Interviewer: The target is a DUF86 domain-containing protein from Bacteria candidate phyla: MKAAKKDYGVYLHDIVSAIGKIRAYTKESRDLFFKDEKTQDAVIRQFSIVGEAAAKLPSSMKGQYAEIPWKQIIGMRNIIVHDYSEIDLTTIWDTIEKGLPVLEKTVVAMLKNLSK

The starting design is a 91-residue minibinder: MSEELRELFEEVFSFVERFGETGLELLFFMLISPEVRRLLRREFARMSPEEFEALLREVRGRLEAVPGVSRETIERFLETLRRIFERAKRR

Folding the sequences together gives this model.
Amino acid sequence: MKAAKKDYGVYLHDIVSAIGKIRAYTKESRDLFFKDEKTQDAVIRQFSIVGEAAAKLPSSMKGQYAEIPWKQIIGMRNIIVHDYSEIDLTTIWDTIEKGLPVLEKTVVAMLKNLSK
Amino acid sequence: MSEELRELFEEVFSFVERFGETGLELLFFMLISPEVRRLLRREFARMSPEEFEALLREVRGRLEAVPGVSRETIERFLETLRRIFERAKRR
């Protein structure tokens, strides 16, 4: 593990990259997401990656961005291991549509603040 | 209704009261969180449909009371809770 403030930027970049991949895989098409199991699995993996990266951020940084529900985001690192087959596709899609853009905007702001 | 479930929704209300529309949009991540989904499945499975509808009315009322939170986002959140309830009643 890299042991500098720059390492935290790597985890924020991982989150932004995972979000970008979700958008690329789905092409912002609900129909594609619902039809294509490979896309569904790839999206779920990217949520797991977001959760894992969020878990590596320091508590002090997360505390500065209390509008992010960090506990729940971090919990997604286990989404593949725990019963994700019980999450209906509509719920996942709603999260992509409603939550993902807001998370991305905040993480981009976090990256900008790190460069100060 | 269990103390855990009550605490979850009080946290939801407090979060949305503090952060508004943005907060509610981010809480969709809560609805795919394995820990929260396990809690909701367990608790919703024990609810009658009447108890669940009463919960939804309370949640709607509390969220609609927050200035600037869109009705569309509230309805999507409530629809997601309903889908979780329906799945909890299935095997």

Where do they meet?

Designer: The structures and binding changes here are all computed predictions, not observations. Binder Phe29 and Ile32, on helix 2, sit in a hydrophobic patch around target Phe47, Met76 and Thr95. Binder helix 1 rests against the target loop at Ala66, Glu67 and Pro69, while arginines on helices 3 and 5 face target Glu86, Asp88, Asp94 and Glu97. Each step mutates the best design so far, and only improvements carry forward.

Interviewer: What is the predicted impact of p.Phe29Val + p.Arg41Asp on binding strength?

Designer: Predicted strength drops sharply. Valine still touches target Ile73 and Met76 but misses Phe47, Leu100 and Leu103, which the ring reaches. On binder helix 3, Asp41 gives up the salt bridge to target Glu86. Either an underfilled patch or the lost charge pair could be responsible.

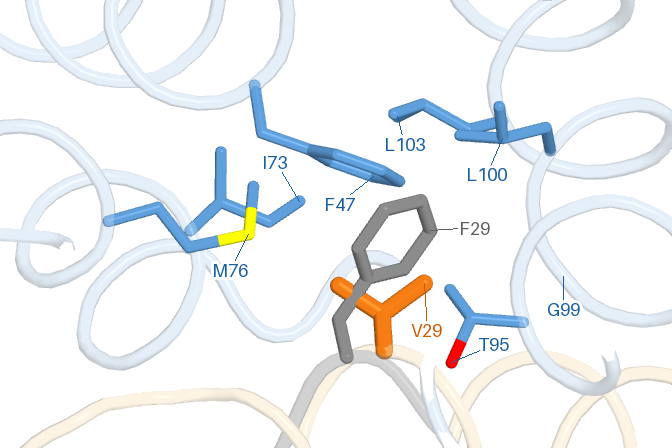
Close-up of p.Phe29Val, old side chain gray and new orange, with target residues including Phe47, Met76 and Leu103 in blue. Only one of the repeated predictions is pictured each time, with dashes for its possible hydrogen bonds; a bond that most other predictions lack is treated as absent in the text.

Interviewer: Does p.Phe19Tyr + p.Thr22Trp make the modelled binder less effective?

Designer: Yes, far less effective in the prediction. Binder Phe19 lies against target Ala66 and Glu67, and binder Thr22 grazes target Val102. The variant cannot be placed reliably, so there are no new contacts to explain the result.

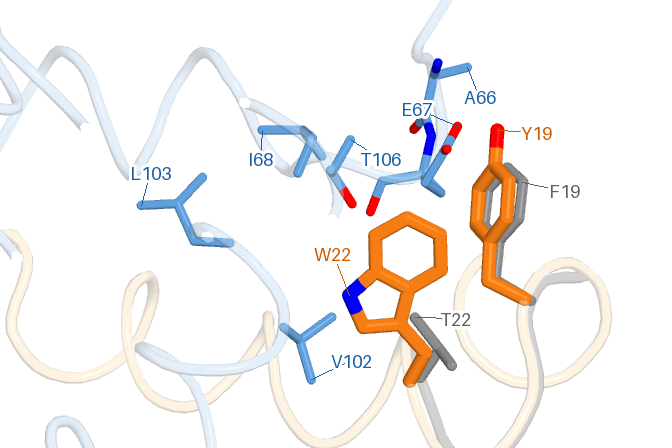
The p.Phe19Tyr + p.Thr22Trp variant laid onto the earlier pose, with target Ala66, Glu67 and Val102.

Interviewer: If the binder carried p.Arg76Glu + p.Arg83Leu, would predicted binding get stronger?

Designer: No, it is expected to weaken greatly. On helix 5, position 76 trades salt bridges with target Asp94 and Glu97 for one with Lys98. Binder Leu83 touches target Asp88 and Thr90 but cannot form arginine's bridges to Asp88 and Asp94. This acidic surface probably prefers positive partners.

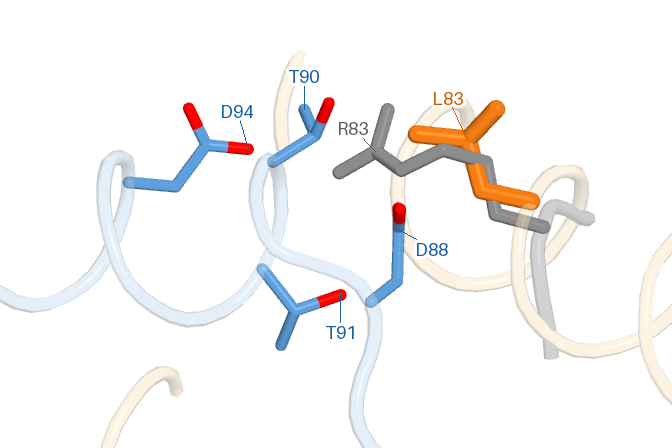
Close-up of p.Arg83Leu with target Asp88, Thr90 and Asp94.

Interviewer: How does p.Phe19Leu + p.Glu72Phe affect computed binding strength?

Designer: Computed strength falls steeply. Binder Leu19 keeps target Glu67 but loses Ala66, and binder Phe72 leans on target Lys98 where glutamate forms a salt bridge. Some packing against target Leu103 and Ile87 also disappears elsewhere. Neither mutation can be blamed alone.

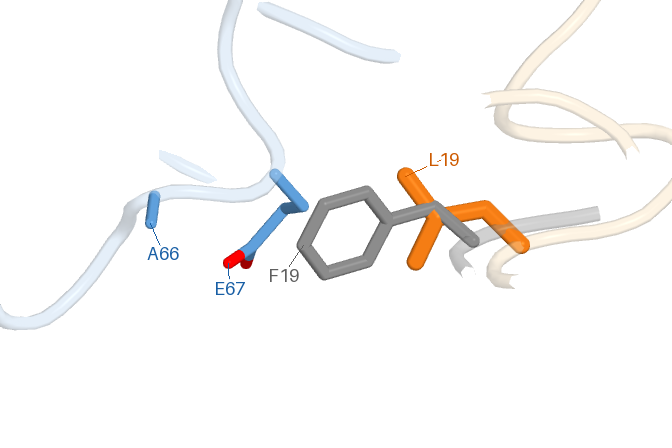
Close-up of p.Phe19Leu with target Ala66 and Glu67.

Interviewer: Is p.Phe28His + p.Glu35Asp expected to make the binder less effective?

Designer: Yes, predicted binding is weaker. On helix 2, His28 retains the backbone hydrogen bond to target Thr95 but loses phenylalanine's packing against Lys98. Binder position 35 has no stable contact either way, which suggests the smaller, more polar ring is the trouble.

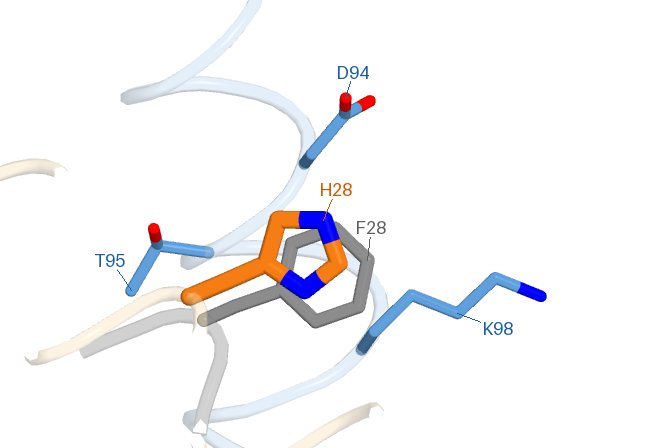
Close-up of p.Phe28His with target Asp94, Thr95 and Lys98.

Interviewer: With p.Arg37Ile + p.Thr80Ser, would modelled binding get stronger?

Designer: Yes, it is predicted to strengthen, and this becomes the best design so far. On helix 3, Ile37 drops arginine's hydrogen bond to the target Glu86 backbone but stays against Ile87, a suitably hydrophobic neighbour. Binder Ser80 hydrogen-bonds to target Thr91 instead of Asp94, and binder Arg83 gains a bond to that threonine too. Either mutation could supply the benefit.

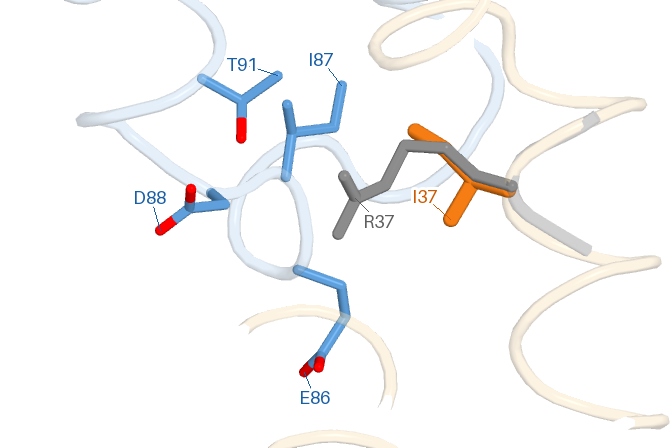
Close-up of p.Arg37Ile with target Glu86 and Ile87.

Interviewer: What does p.Arg18Ile + p.Phe29Tyr do to predicted binding strength?

Designer: Predicted strength decreases. Binder Ile18 loses a marginal contact with target Ala66. Binder Tyr29 keeps most of the ring's packing and hydrogen-bonds to the target Gly99 backbone, but loses Leu100. That bond may not repay the cost of putting a hydroxyl in hydrophobic surroundings.

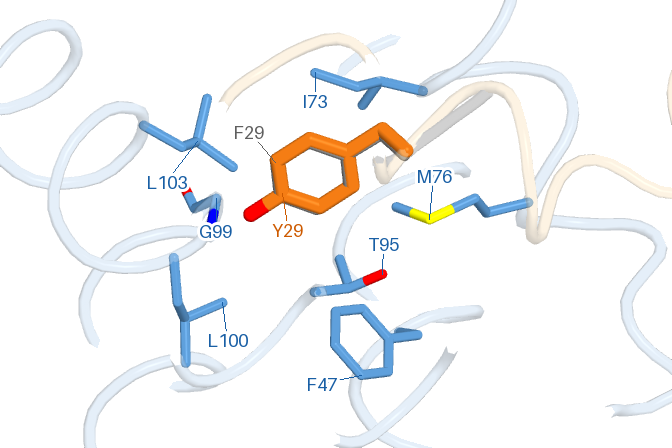
Close-up of p.Phe29Tyr with target Phe47, Gly99 and Leu100.

Interviewer: Does p.Glu72Met + p.Ser80Asp leave the modelled binder less effective?

Designer: No, it is predicted to be about equally effective, so neither mutation is kept. Binder Met72 loses the salt bridge to target Lys98. Binder Asp80 loses the hydrogen bond to target Thr91 and sits near the like-charged Asp94. Apparently neither lost interaction is essential.

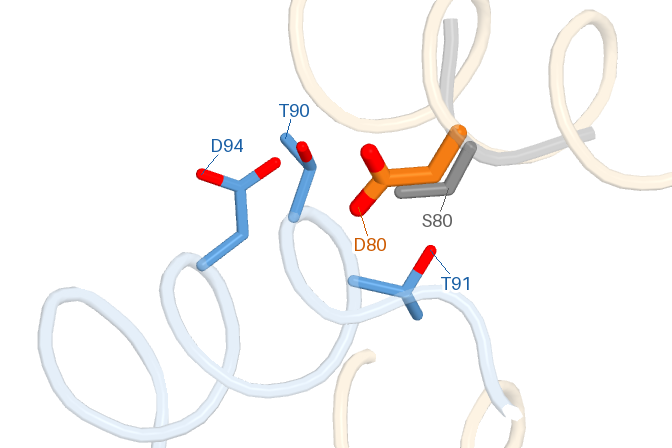
Close-up of p.Ser80Asp with target Thr91 and Asp94.

Interviewer: If it carried p.Leu27Val + p.Glu72Thr, would computed binding strengthen?

Designer: No, computed binding weakens. Binder Val27 loses a faint touch on target Pro69, and binder Thr72 loses the bridge to target Lys98. The previous step tolerates losing that bridge, so helix stability may matter here: both new residues are beta-branched, which helices tend to disfavour.

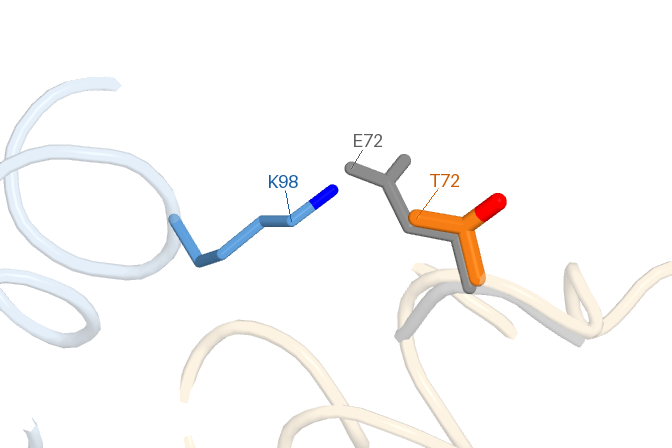
Close-up of p.Glu72Thr with target Lys98.

Interviewer: What is the expected impact of p.Phe15Val + p.Ser33Asp?

Designer: Expected binding strength is essentially unaffected. On helix 1, Val15 only brushes target Glu67, where phenylalanine covers Glu67 and Pro69. In the binder loop, Asp33 keeps target Gln72 and adds Gly75. The effects may be small or may cancel.

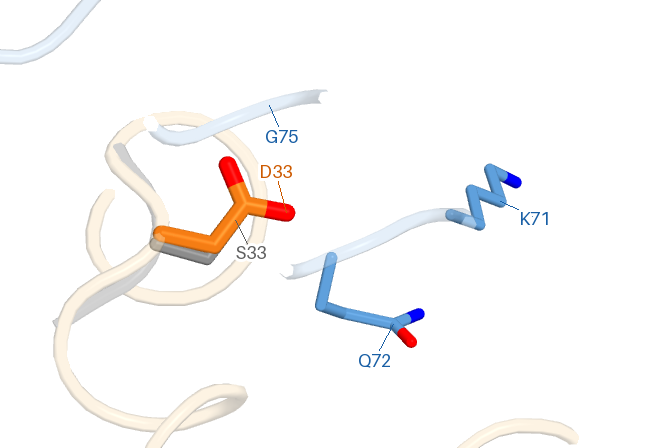
Close-up of p.Ser33Asp with target Lys71, Gln72 and Gly75.

Interviewer: Is p.Leu31Ile + p.Ser80Glu predicted to render the binder less effective?

Designer: Yes, much less effective in the model. Binder Ile31 makes fuller contact with target Thr91. Binder Glu80 keeps the hydrogen bond to that threonine, while binder Arg83 loses its own, and the new carboxylate lies near target Asp94. Aspartate is tolerated here, so charge alone seems insufficient; glutamate's length or the branched isoleucine may contribute.

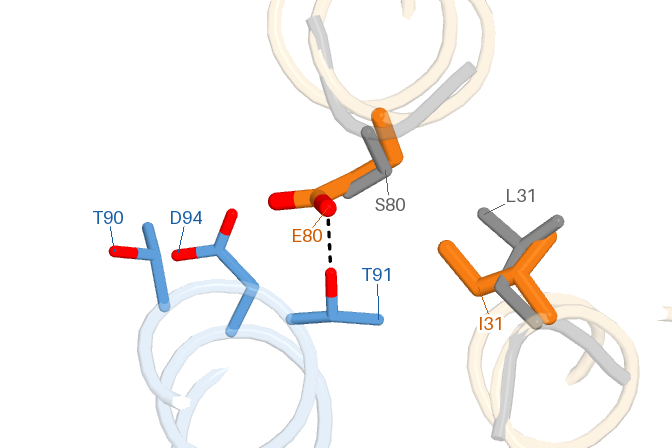
Close-up of p.Leu31Ile + p.Ser80Glu with target Thr90, Thr91 and Asp94.

Interviewer: Would p.Glu25Phe + p.Phe29Leu make predicted binding stronger?

Designer: No, predicted binding becomes far weaker. Binder Phe25 touches target Lys98 and Val102, as glutamate does. Binder Leu29, however, loses target Phe47, Gly99, Leu100 and Leu103. As with valine, I infer that hydrophobicity is not enough without the ring's reach.

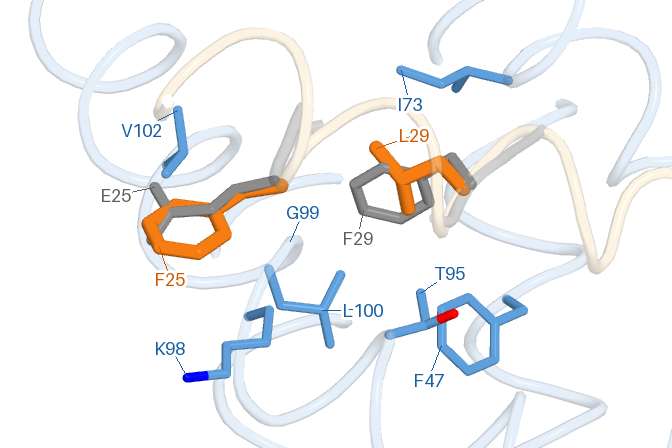
Close-up of p.Glu25Phe + p.Phe29Leu with target Phe47, Lys98, Leu100 and Val102.

Interviewer: How does p.Arg38Pro + p.Ser80Ala affect modelled binding strength?

Designer: Modelled strength hardly changes. Binder Pro38 loses a hydrogen bond to target His82, and binder Ala80 loses one to target Thr91. Helix 3 gains packing against target Gly75 and Glu86, which may compensate, or those bonds may simply be worth little.

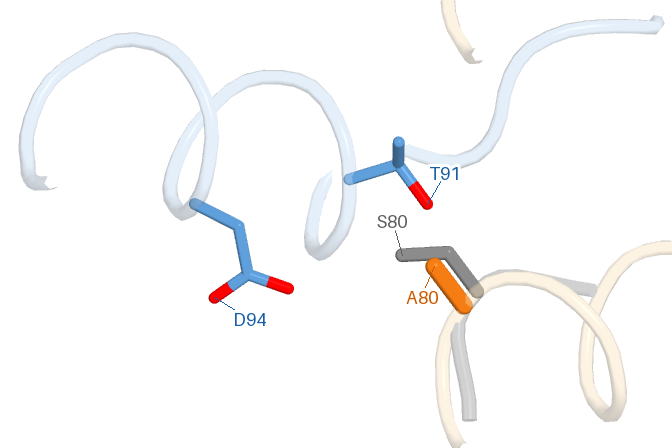
Close-up of p.Ser80Ala with target Thr91 and Asp94.

Interviewer: Does p.Phe15Leu + p.Leu26Ala make the modelled binder less effective?

Designer: No, it is predicted to be more effective, and becomes the best design so far. Binder Leu15 preserves packing against target Glu67 and Pro69. Binder Ala26 only skims the surface where leucine contacts target Ile68, Pro69, Val102 and Leu103. Meanwhile binder Glu11 gains a hydrogen bond to target Gln72, and binder Thr22 and Met30 pick up target Glu67 and Pro69, respectively. Less bulk may let these neighbours settle in, although salt bridges to target Lys98 and Asp94 are lost.

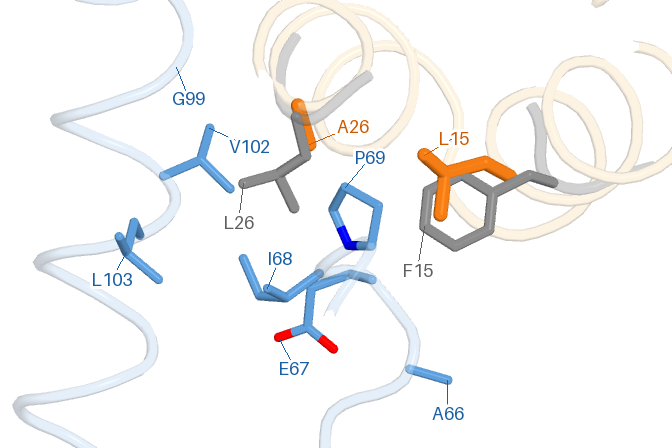
Close-up of p.Phe15Leu + p.Leu26Ala with target Glu67, Pro69 and Val102.

Interviewer: If the binder carried p.Ser33Asp + p.Ala54Gly, would computed binding strengthen?

Designer: No, computed binding stays about the same. Binder Asp33 exchanges serine's hydrogen bond to the target Gln72 backbone for contact with Gly75, and binder Arg87 loses its bridge to target Asp88. Position 54, on binder helix 4, has no lasting target contact in either form.

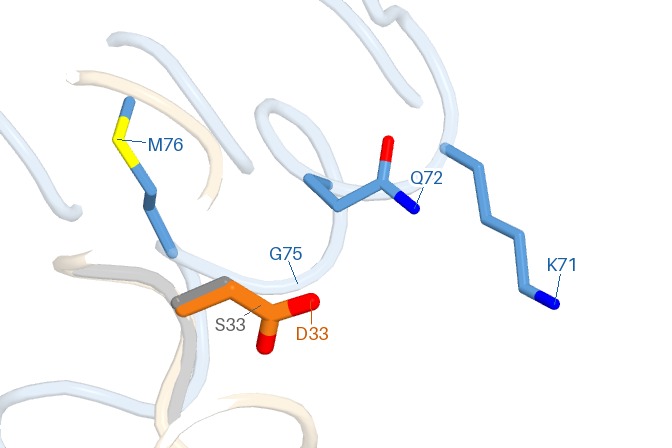
Close-up of p.Ser33Asp with target Gln72, Gly75 and Met76.

Interviewer: What is the predicted impact of p.Met30Arg + p.Pro34Val?

Designer: Predicted binding strength decreases. Binder Arg30 keeps methionine's contacts and adds a hydrogen bond to target Gln72, but binder Glu11 and Ser33 lose theirs to that residue. Binder Val34 touches target Ile87 in place of Ile79 and His82. The new contacts may not make up for those displaced.

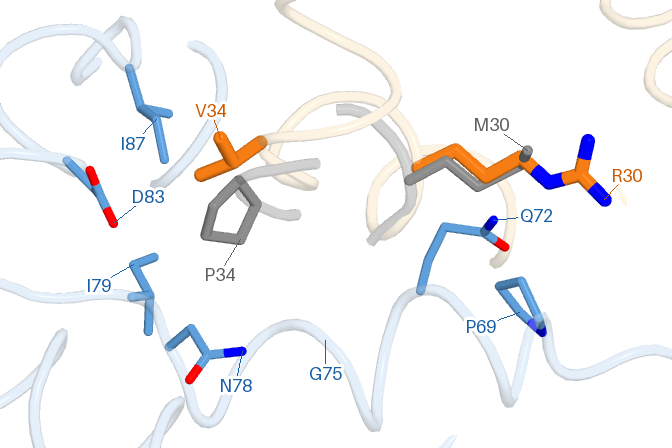
Close-up of p.Met30Arg + p.Pro34Val with target Gln72, Ile79 and Ile87.

Interviewer: Is p.Ile32Leu + p.Ser33Asp expected to make the binder less effective?

Designer: No, about equally effective in the prediction. Binder Leu32 loses target Thr91 but holds Phe47, Met76, Ile92 and Thr95, so a similar hydrophobic side chain seems to serve. Binder Asp33 again trades the bond to target Gln72 for contact with Gly75.

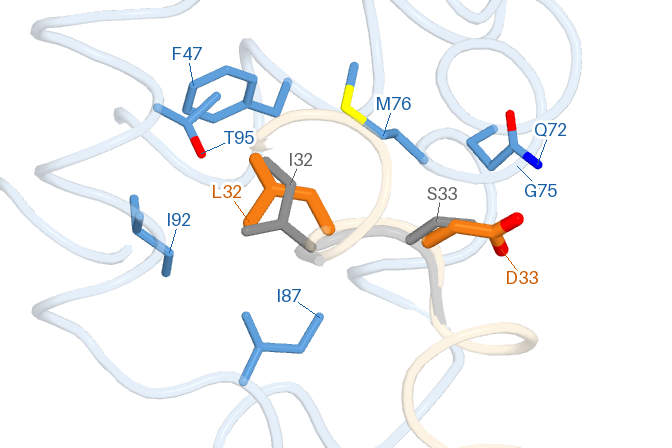
Close-up of p.Ile32Leu + p.Ser33Asp with target Phe47, Gln72, Met76 and Ile92.

Interviewer: With p.Ile32Lys + p.Arg83Asn, would modelled binding get stronger?

Designer: No, it is predicted to weaken greatly. The variant has no dependable placement, so only the old contacts offer clues. Lysine would bring charge to the hydrophobic patch at target Phe47 and Ile92, and asparagine could not keep the salt bridge to target Asp88.

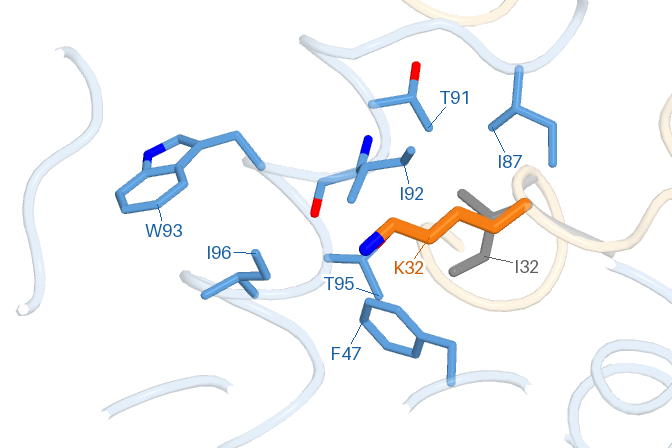
Close-up of p.Ile32Lys laid onto the earlier pose, with target Phe47, Ile92 and Thr95.

Interviewer: Which design comes out best overall?

Designer: The one carrying p.Phe15Leu + p.Leu26Ala + p.Arg37Ile + p.Thr80Ser. Its interface is confidently modelled, and it is predicted to bind better than the starting design. Its sequence is: MSEELRELFEEVFSLVERFGETGLEALFFMLISPEVIRLLRREFARMSPEEFEALLREVRGRLEAVPGVSRETIERFLESLRRIFERAKRR

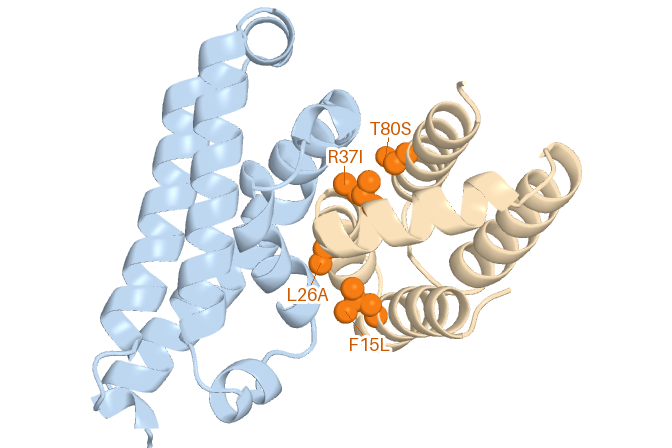
The whole final complex, target pale blue and binder pale orange, with side chains that differ from the start as orange spheres.

Interviewer: What does this target want from a binder?

Designer: The mutations come in pairs, so individual preferences are inferred. The predictions favor a hydrophobic centre on binder helix 2: phenylalanine at 29 reaching target Phe47 and Leu100, isoleucine or leucine at 32, and phenylalanine at 28 against target Lys98. They also favor keeping binder Phe19, Met30 and Pro34, with arginines at 41, 76 and 83 facing target Glu86, Asp94, Glu97 and Asp88.

Around that centre, they favor leucine at binder position 15 together with alanine at 26, and isoleucine at 37 together with a small residue at 80. Binder position 33 tolerates serine or aspartate. They argue against shrinking the side chain at 29 or adding a hydroxyl to it, putting lysine at 32 or glutamate at 80, and stripping the positive charges that pair with the target's acidic surface.